# A helical minibinder against deazaflavin-dependent nitroreductase

A phenylalanine near the target's N-terminus marked this site, lying where the binder's first and third helices met. The target was deazaflavin-dependent nitroreductase from Actinomycetes, and the binder had 74 residues, with a loop preceding three helices. All structures and shifts in binding were computed, and none was checked by experiment.

Target sequence: MVLPERLARFNRVVTNRVTKPFADKLPGFGVIVHRGRKSGREFRTPLNVFRTDDGFVVALTYGPDADWVRNVRAAGEAEVITRGRKYRVRDPELVHDESRRPMPPGVRQFLGLVGVTDFLVLKRE

Starting binder: QEGPGPGLPELSEAEMDEVLAQIEEALENDDMDTAAKLANYLMRHNPDIGQPIFLAVFAAYMAAYYEKLRRKLQ

Each candidate was compared with its parent, the best design up to that point.

## The third helix and the Tyr62 loop

The first candidate combined D17A/A63V/Y65F. Binder Asp17 had formed a salt bridge with target Arg6, Ala63 had grazed target Arg17, and Tyr65 had rested on target Pro105, Gly106 and Gln109. The result was a predicted gain, and it became the parent. Val63 reached target Val18, Lys20 and Phe22, Ala17 lay against Leu3 and Arg6, and Phe65 let go of Gln109. Valine's added nonpolar contact may have helped, but no change was isolated.

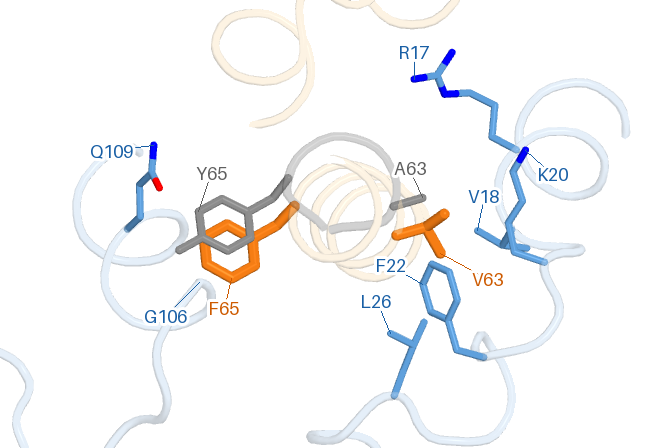
A63V and Y65F near target Val18, Lys20, Phe22 and Gly106, with old side chains gray, new ones orange and target residues blue. These views use one predicted model apiece and draw its polar contacts as dashes; some don't hold up in repeat predictions, and the text doesn't count them.

Q51N shortened a third-helix side chain that hydrogen-bonded to target Tyr62 and the backbone of Pro46. The calculation favored it, and it was kept. Asparagine made the same bonds, so the contacts did not explain the gain.

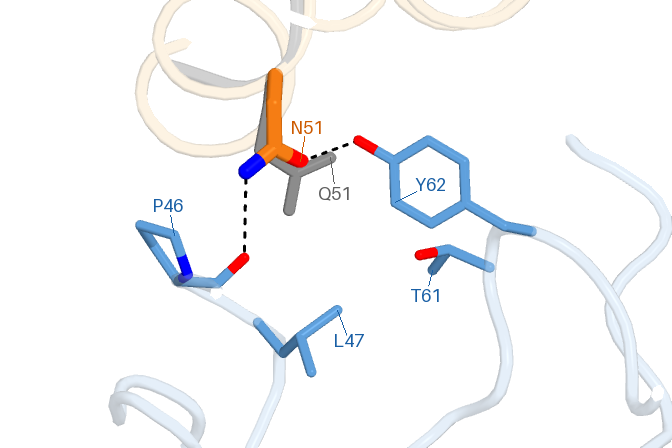
Q51N beside target Pro46 and Tyr62.

P4F/R44H/A56G altered the loop's Pro4, which touched target Tyr62; the second helix's Arg44, bonded to the target's Thr61 backbone; and Ala56, against target Phe10 and Val14. This candidate outperformed the parent in silico and replaced it. Phe4 spanned target Thr45 and Tyr62, His44 kept the bond, and Gly56 only skimmed Val14. The new ring plausibly helped seat the loop, though its share was unresolved here.

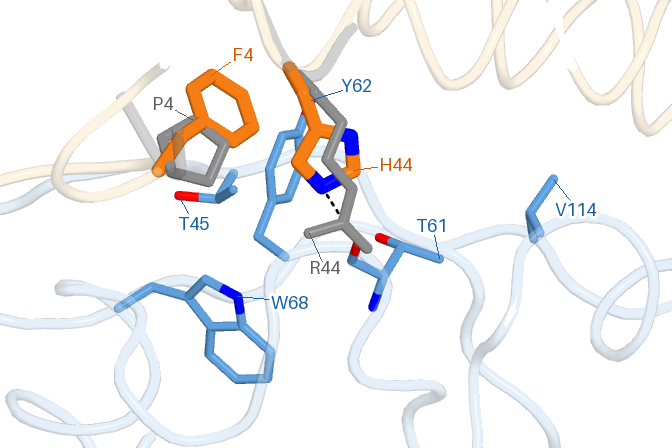
P4F and R44H with target Thr45, Thr61 and Tyr62.

## The nonpolar faces of the target helices

D33I removed a second-helix charge next to target Leu113. Predicted binding held level, and the parent stayed. Isoleucine met the same leucine, suggesting that a more hydrophobic partner offered little there.

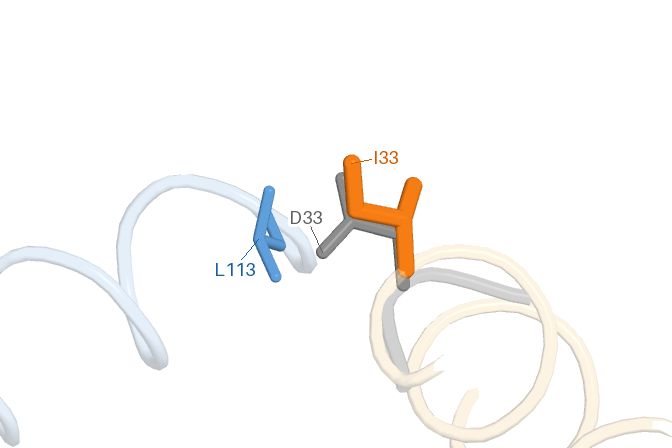
D33I against target Leu113.

Further along that helix, N40H replaced an asparagine touching target Val114. The calculation was indifferent, so the change was dropped. Histidine kept that contact and bonded to the target's Thr61 backbone, perhaps offset by losses elsewhere.

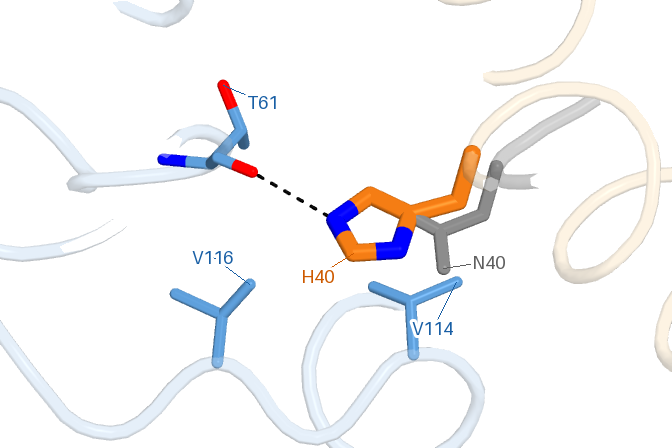
N40H near target Thr61 and Val114.

L20A trimmed a first-helix leucine lying across target Arg6, Leu7 and Phe10. The modelled interaction was about as strong, and the parent stood. Alanine retained only Arg6. Either the lost packing was dispensable, or new contacts from binder Phe4 compensated.

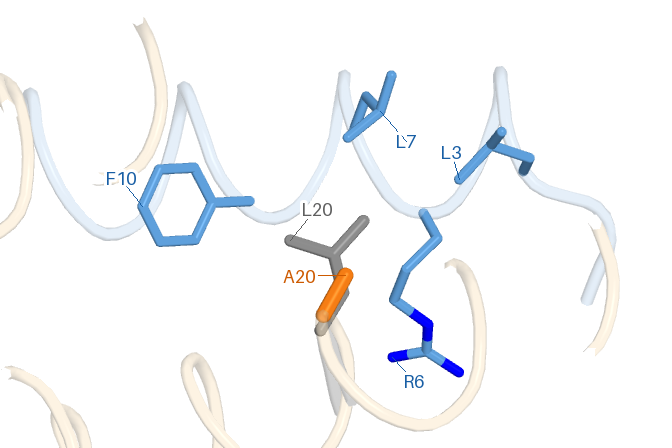
L20A facing target Arg6, Leu7 and Phe10.

I23V/L55V/F58P changed Ile23, on target Phe10; Leu55, on target Pro46; and Phe58, nestled among target Gly28, Phe29, Phe50, Val107 and Phe110. A large predicted loss ruled it out. No reliable bound arrangement emerged. Proline was the likeliest cause, since it removed a well-enclosed ring and tends to break helices, but the valines may have contributed.

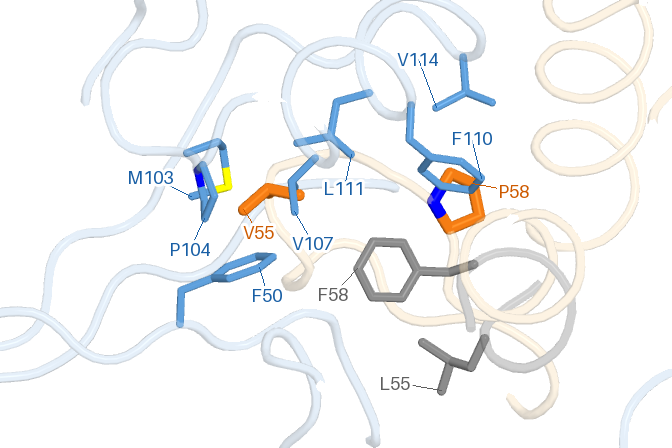
F58P and L55V, laid onto the parent's pose, near target Phe50, Val107 and Phe110.

A17L enlarged a first-helix alanine touching target Leu3. Predicted binding hardly moved, and alanine stayed. Leucine also reached target Arg6, but binder Met16 lost Leu3, possibly an even trade.

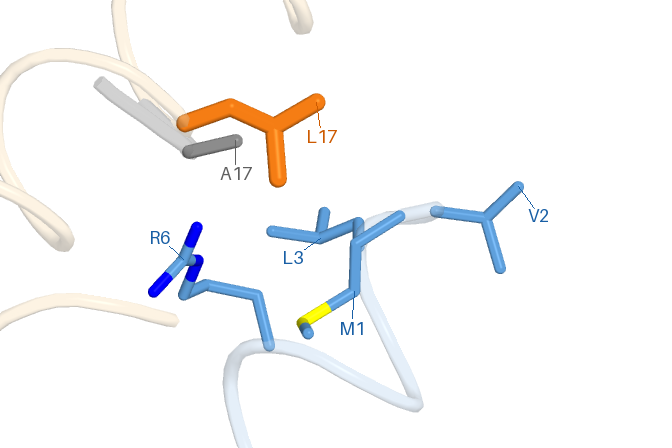
A17L beside target Leu3 and Arg6.

## The Pro46 strand and the rim of the site

N51W placed a bulky ring where asparagine had bonded to target Tyr62 and the Pro46 backbone. It was strongly disfavored by the calculation and discarded. Tryptophan lay on target Phe29 and Pro46 without either bond, and binder Pro47 lost Tyr62. Together with Q51N, this suggested a space suited to a short polar side chain.

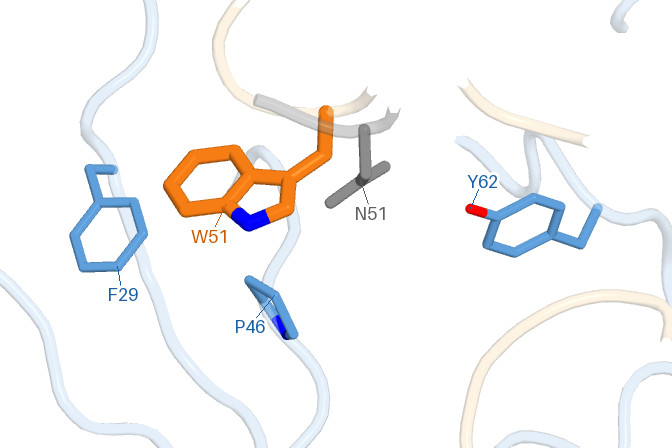
N51W among target Phe29, Pro46 and Tyr62.

Q1E made the binder's first residue acidic; the glutamine had touched target Lys38 and bonded through its backbone to Asp67. The candidate tied in silico and was not adopted. Glutamate hydrogen-bonded along target Arg37 to Ser39 and touched Phe43. Such bonds at a mobile terminus may barely repay the cost of ordering it and displacing water.

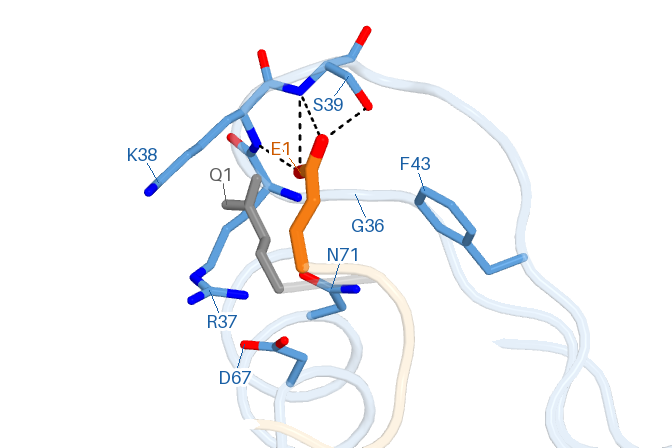
Q1E with target Arg37, Lys38, Ser39 and Phe43.

In E24I/A60F/E67D, binder Glu24 had formed salt bridges with target Arg6 and Arg9, Ala60 had brushed target Arg17 and Val18, and Glu67 had touched target Phe22. There was no clear predicted difference, and the parent remained. Ile24 kept contact with target Arg9 and Phe10, while Phe60 and the new aspartate engaged target Arg17, which lost its bridge to binder Asp30. Gains and losses may have cancelled.

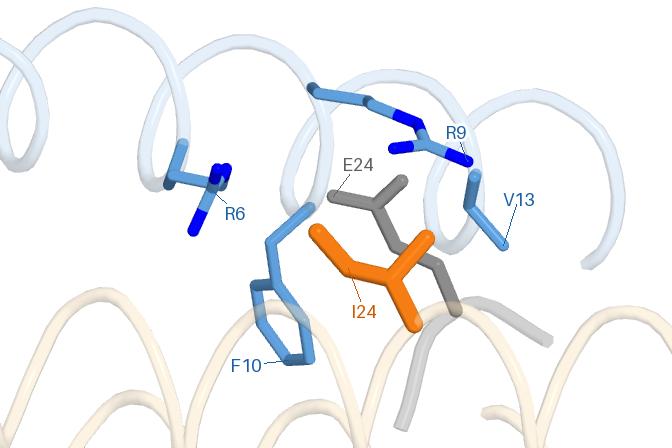
E24I near target Arg6, Arg9 and Phe10.

## The Phe110 helix and the binder's ends

I53T/Y61F/R70Q involved three third-helix residues: Ile53 on target Phe10, Tyr61 on target Phe110 and Leu113, and Arg70 just reaching target Phe22. It was predicted to bind far worse and was set aside. The binder could not be placed with confidence. A polar threonine against Phe10 was a plausible cause, though not separable from the other changes.

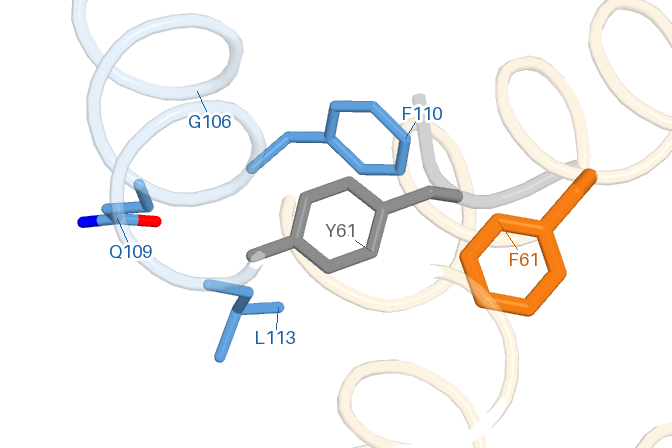
Y61F, laid onto the parent's pose, by target Phe110 and Leu113.

M62H exchanged a methionine resting on target Gly106 and Val107. The modelled interaction got weaker, so methionine was retained. Histidine bonded to both residues' backbones and added target Pro27 and Phe110, while binder Asn51 lost Tyr62. A rigid polar ring probably suited this greasy patch less well, despite touching more of it.

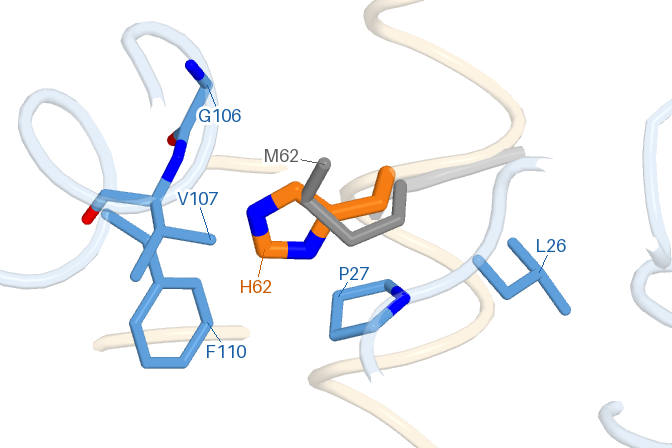
M62H among target Pro27, Gly106, Val107 and Phe110.

Q1R/N40H/E67P replaced Gln1, which met target Lys38 and Asp67; Asn40, on target Val114; and the binder's Glu67, on target Phe22. It underperformed in silico and went no further. Arg1 scarcely reached the target, His40 behaved as before, and Pro67 made no lasting contact. Because N40H alone had been neutral, suspicion fell on the arginine or on proline distorting the third helix.

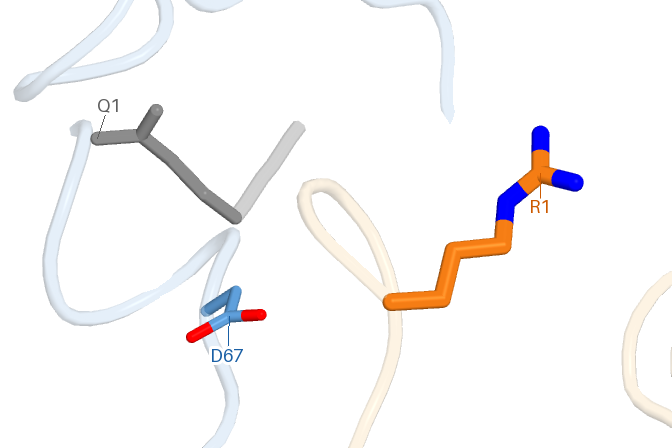
Q1R near target Asp67, with the parent laid onto the new pose.

## Around Tyr62 and Asp67

M43L swapped a second-helix methionine lying on target Thr61 and Tyr62. Predicted to bind better, it became the parent. Leucine kept both partners, while the binder's loop gained backbone hydrogen bonds from Phe4 to target Asp67 and from Gly5 and Pro6 to target Tyr62. The branched side chain may have let the loop settle. Binder Asn51 lost its Tyr62 bond, which thus appeared dispensable.

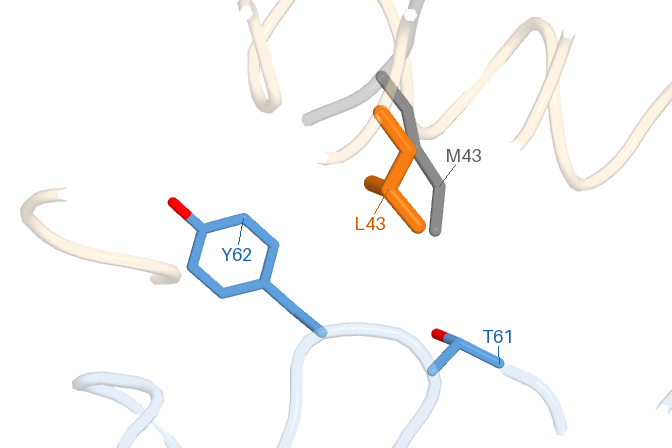
M43L against target Thr61 and Tyr62.

F4Q removed the ring covering target Thr45 and Tyr62, at a residue whose backbone paired with target Asp67. A predicted loss followed, and phenylalanine stayed. Glutamine preserved the pairing but not the packing, implying that the ring itself mattered.

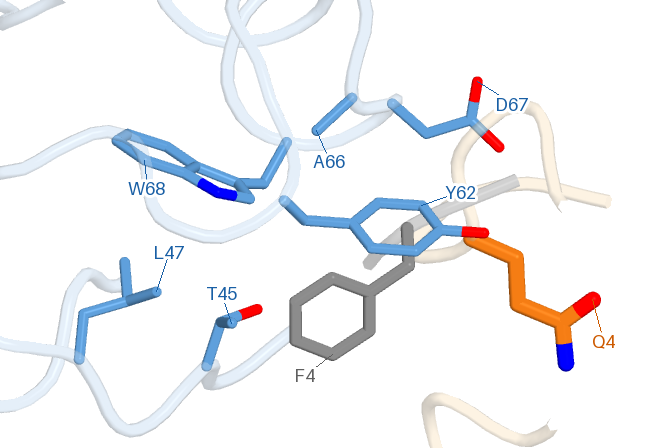
F4Q with target Thr45, Tyr62 and Asp67.

Q1A cut back a glutamine that by then only brushed target Gly36, Phe43, Asp67 and Asn71. The calculation showed no preference, leaving the parent in place. Alanine made no steady contact, consistent with a terminus that contributed little.

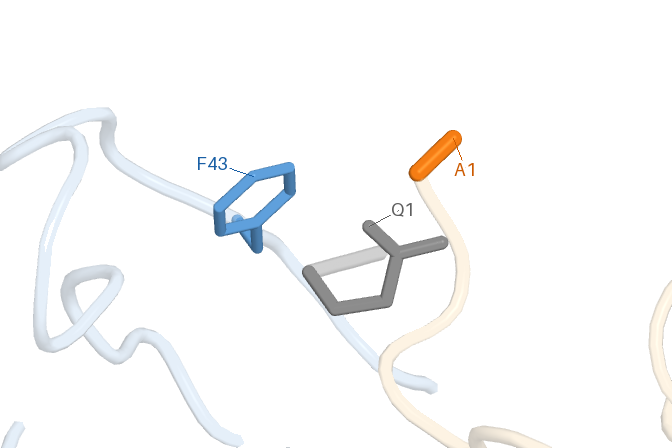
Q1A near target Phe43, with the parent laid onto the new pose.

F4Y/A21N/G56L enlarged Phe4, on target Thr45 and Tyr62; Ala21, on target Arg6; and Gly56, in faint contact with target Val14. It underperformed by a wide margin in silico and was rejected. No trustworthy complex was obtained. Leucine may have crowded the target's helix, or the tyrosine hydroxyl may have lacked room, but none of the changes was tested alone.

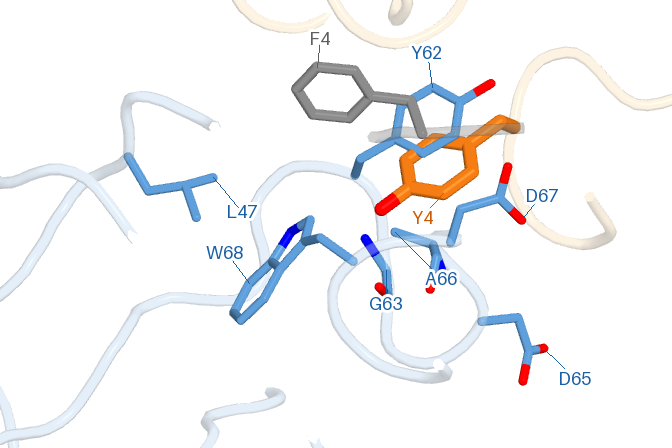
F4Y, laid onto the parent's pose, near target Tyr62, Asp67 and Trp68.

G3T added a side chain to a loop glycine whose backbone paired with that of target Trp68. Predicted binding was essentially unchanged, and glycine stayed. Threonine added a backbone bond to target Asp67 and touched Thr45, but binder Phe4 lost Thr45, so the packing may simply have changed hands.

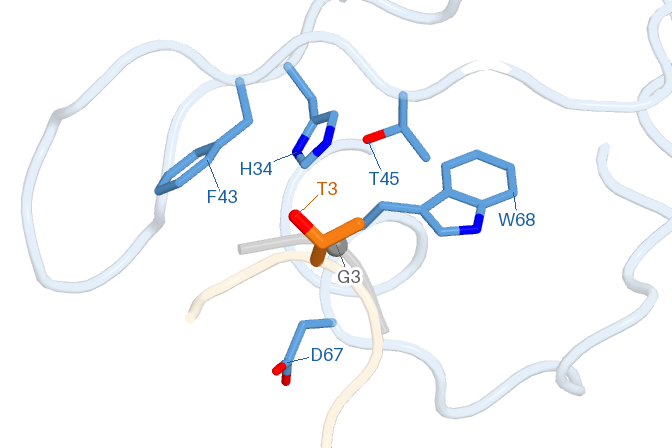
G3T beside target Thr45, Asp67 and Trp68.

## The whole interface

The best design carried P4F/D17A/M43L/R44H/Q51N/A56G/A63V/Y65F. It was predicted to bind far better than the start, with a confidently modelled interface.

Final binder: QEGFGPGLPELSEAEMAEVLAQIEEALENDDMDTAAKLANYLLHHNPDIGNPIFLGVFAAYMVAFYEKLRRKLQ

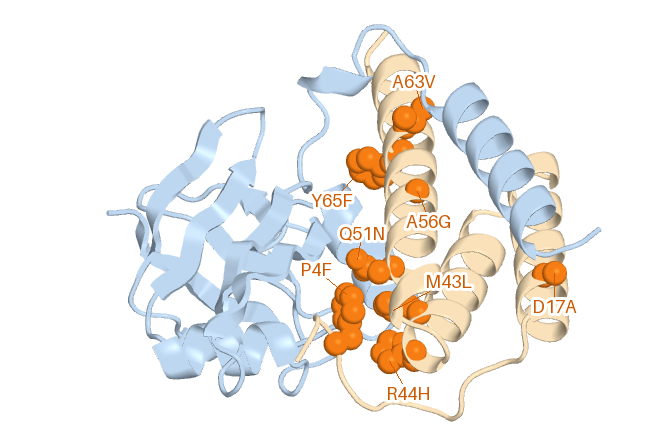
The final complex, with the target pale blue, the binder pale orange and side chains that differ from the start as orange spheres.

The predictions most clearly favored a close fit around target Tyr62 and Pro46: phenylalanine at binder position 4, leucine at 43, a short hydrogen-bonding asparagine at 51, and a loop able to offer its backbone to target Tyr62, Asp67 and Trp68. At position 62, against target Gly106 and Val107, they preferred flexible, nonpolar methionine.

Less directly, grouped changes supported nonpolar packing along the third helix: Ile53 on target Phe10, aromatic Phe58 and Tyr61 around target Phe110, and Val63 by target Phe22, with position 56 kept small.

The calculation disfavored bulk at 51, glutamine at 4, histidine at 62, and both candidates that added proline to the third helix. Extra contacts from positions 1, 3, 17 and 40 brought no predicted gain on their own.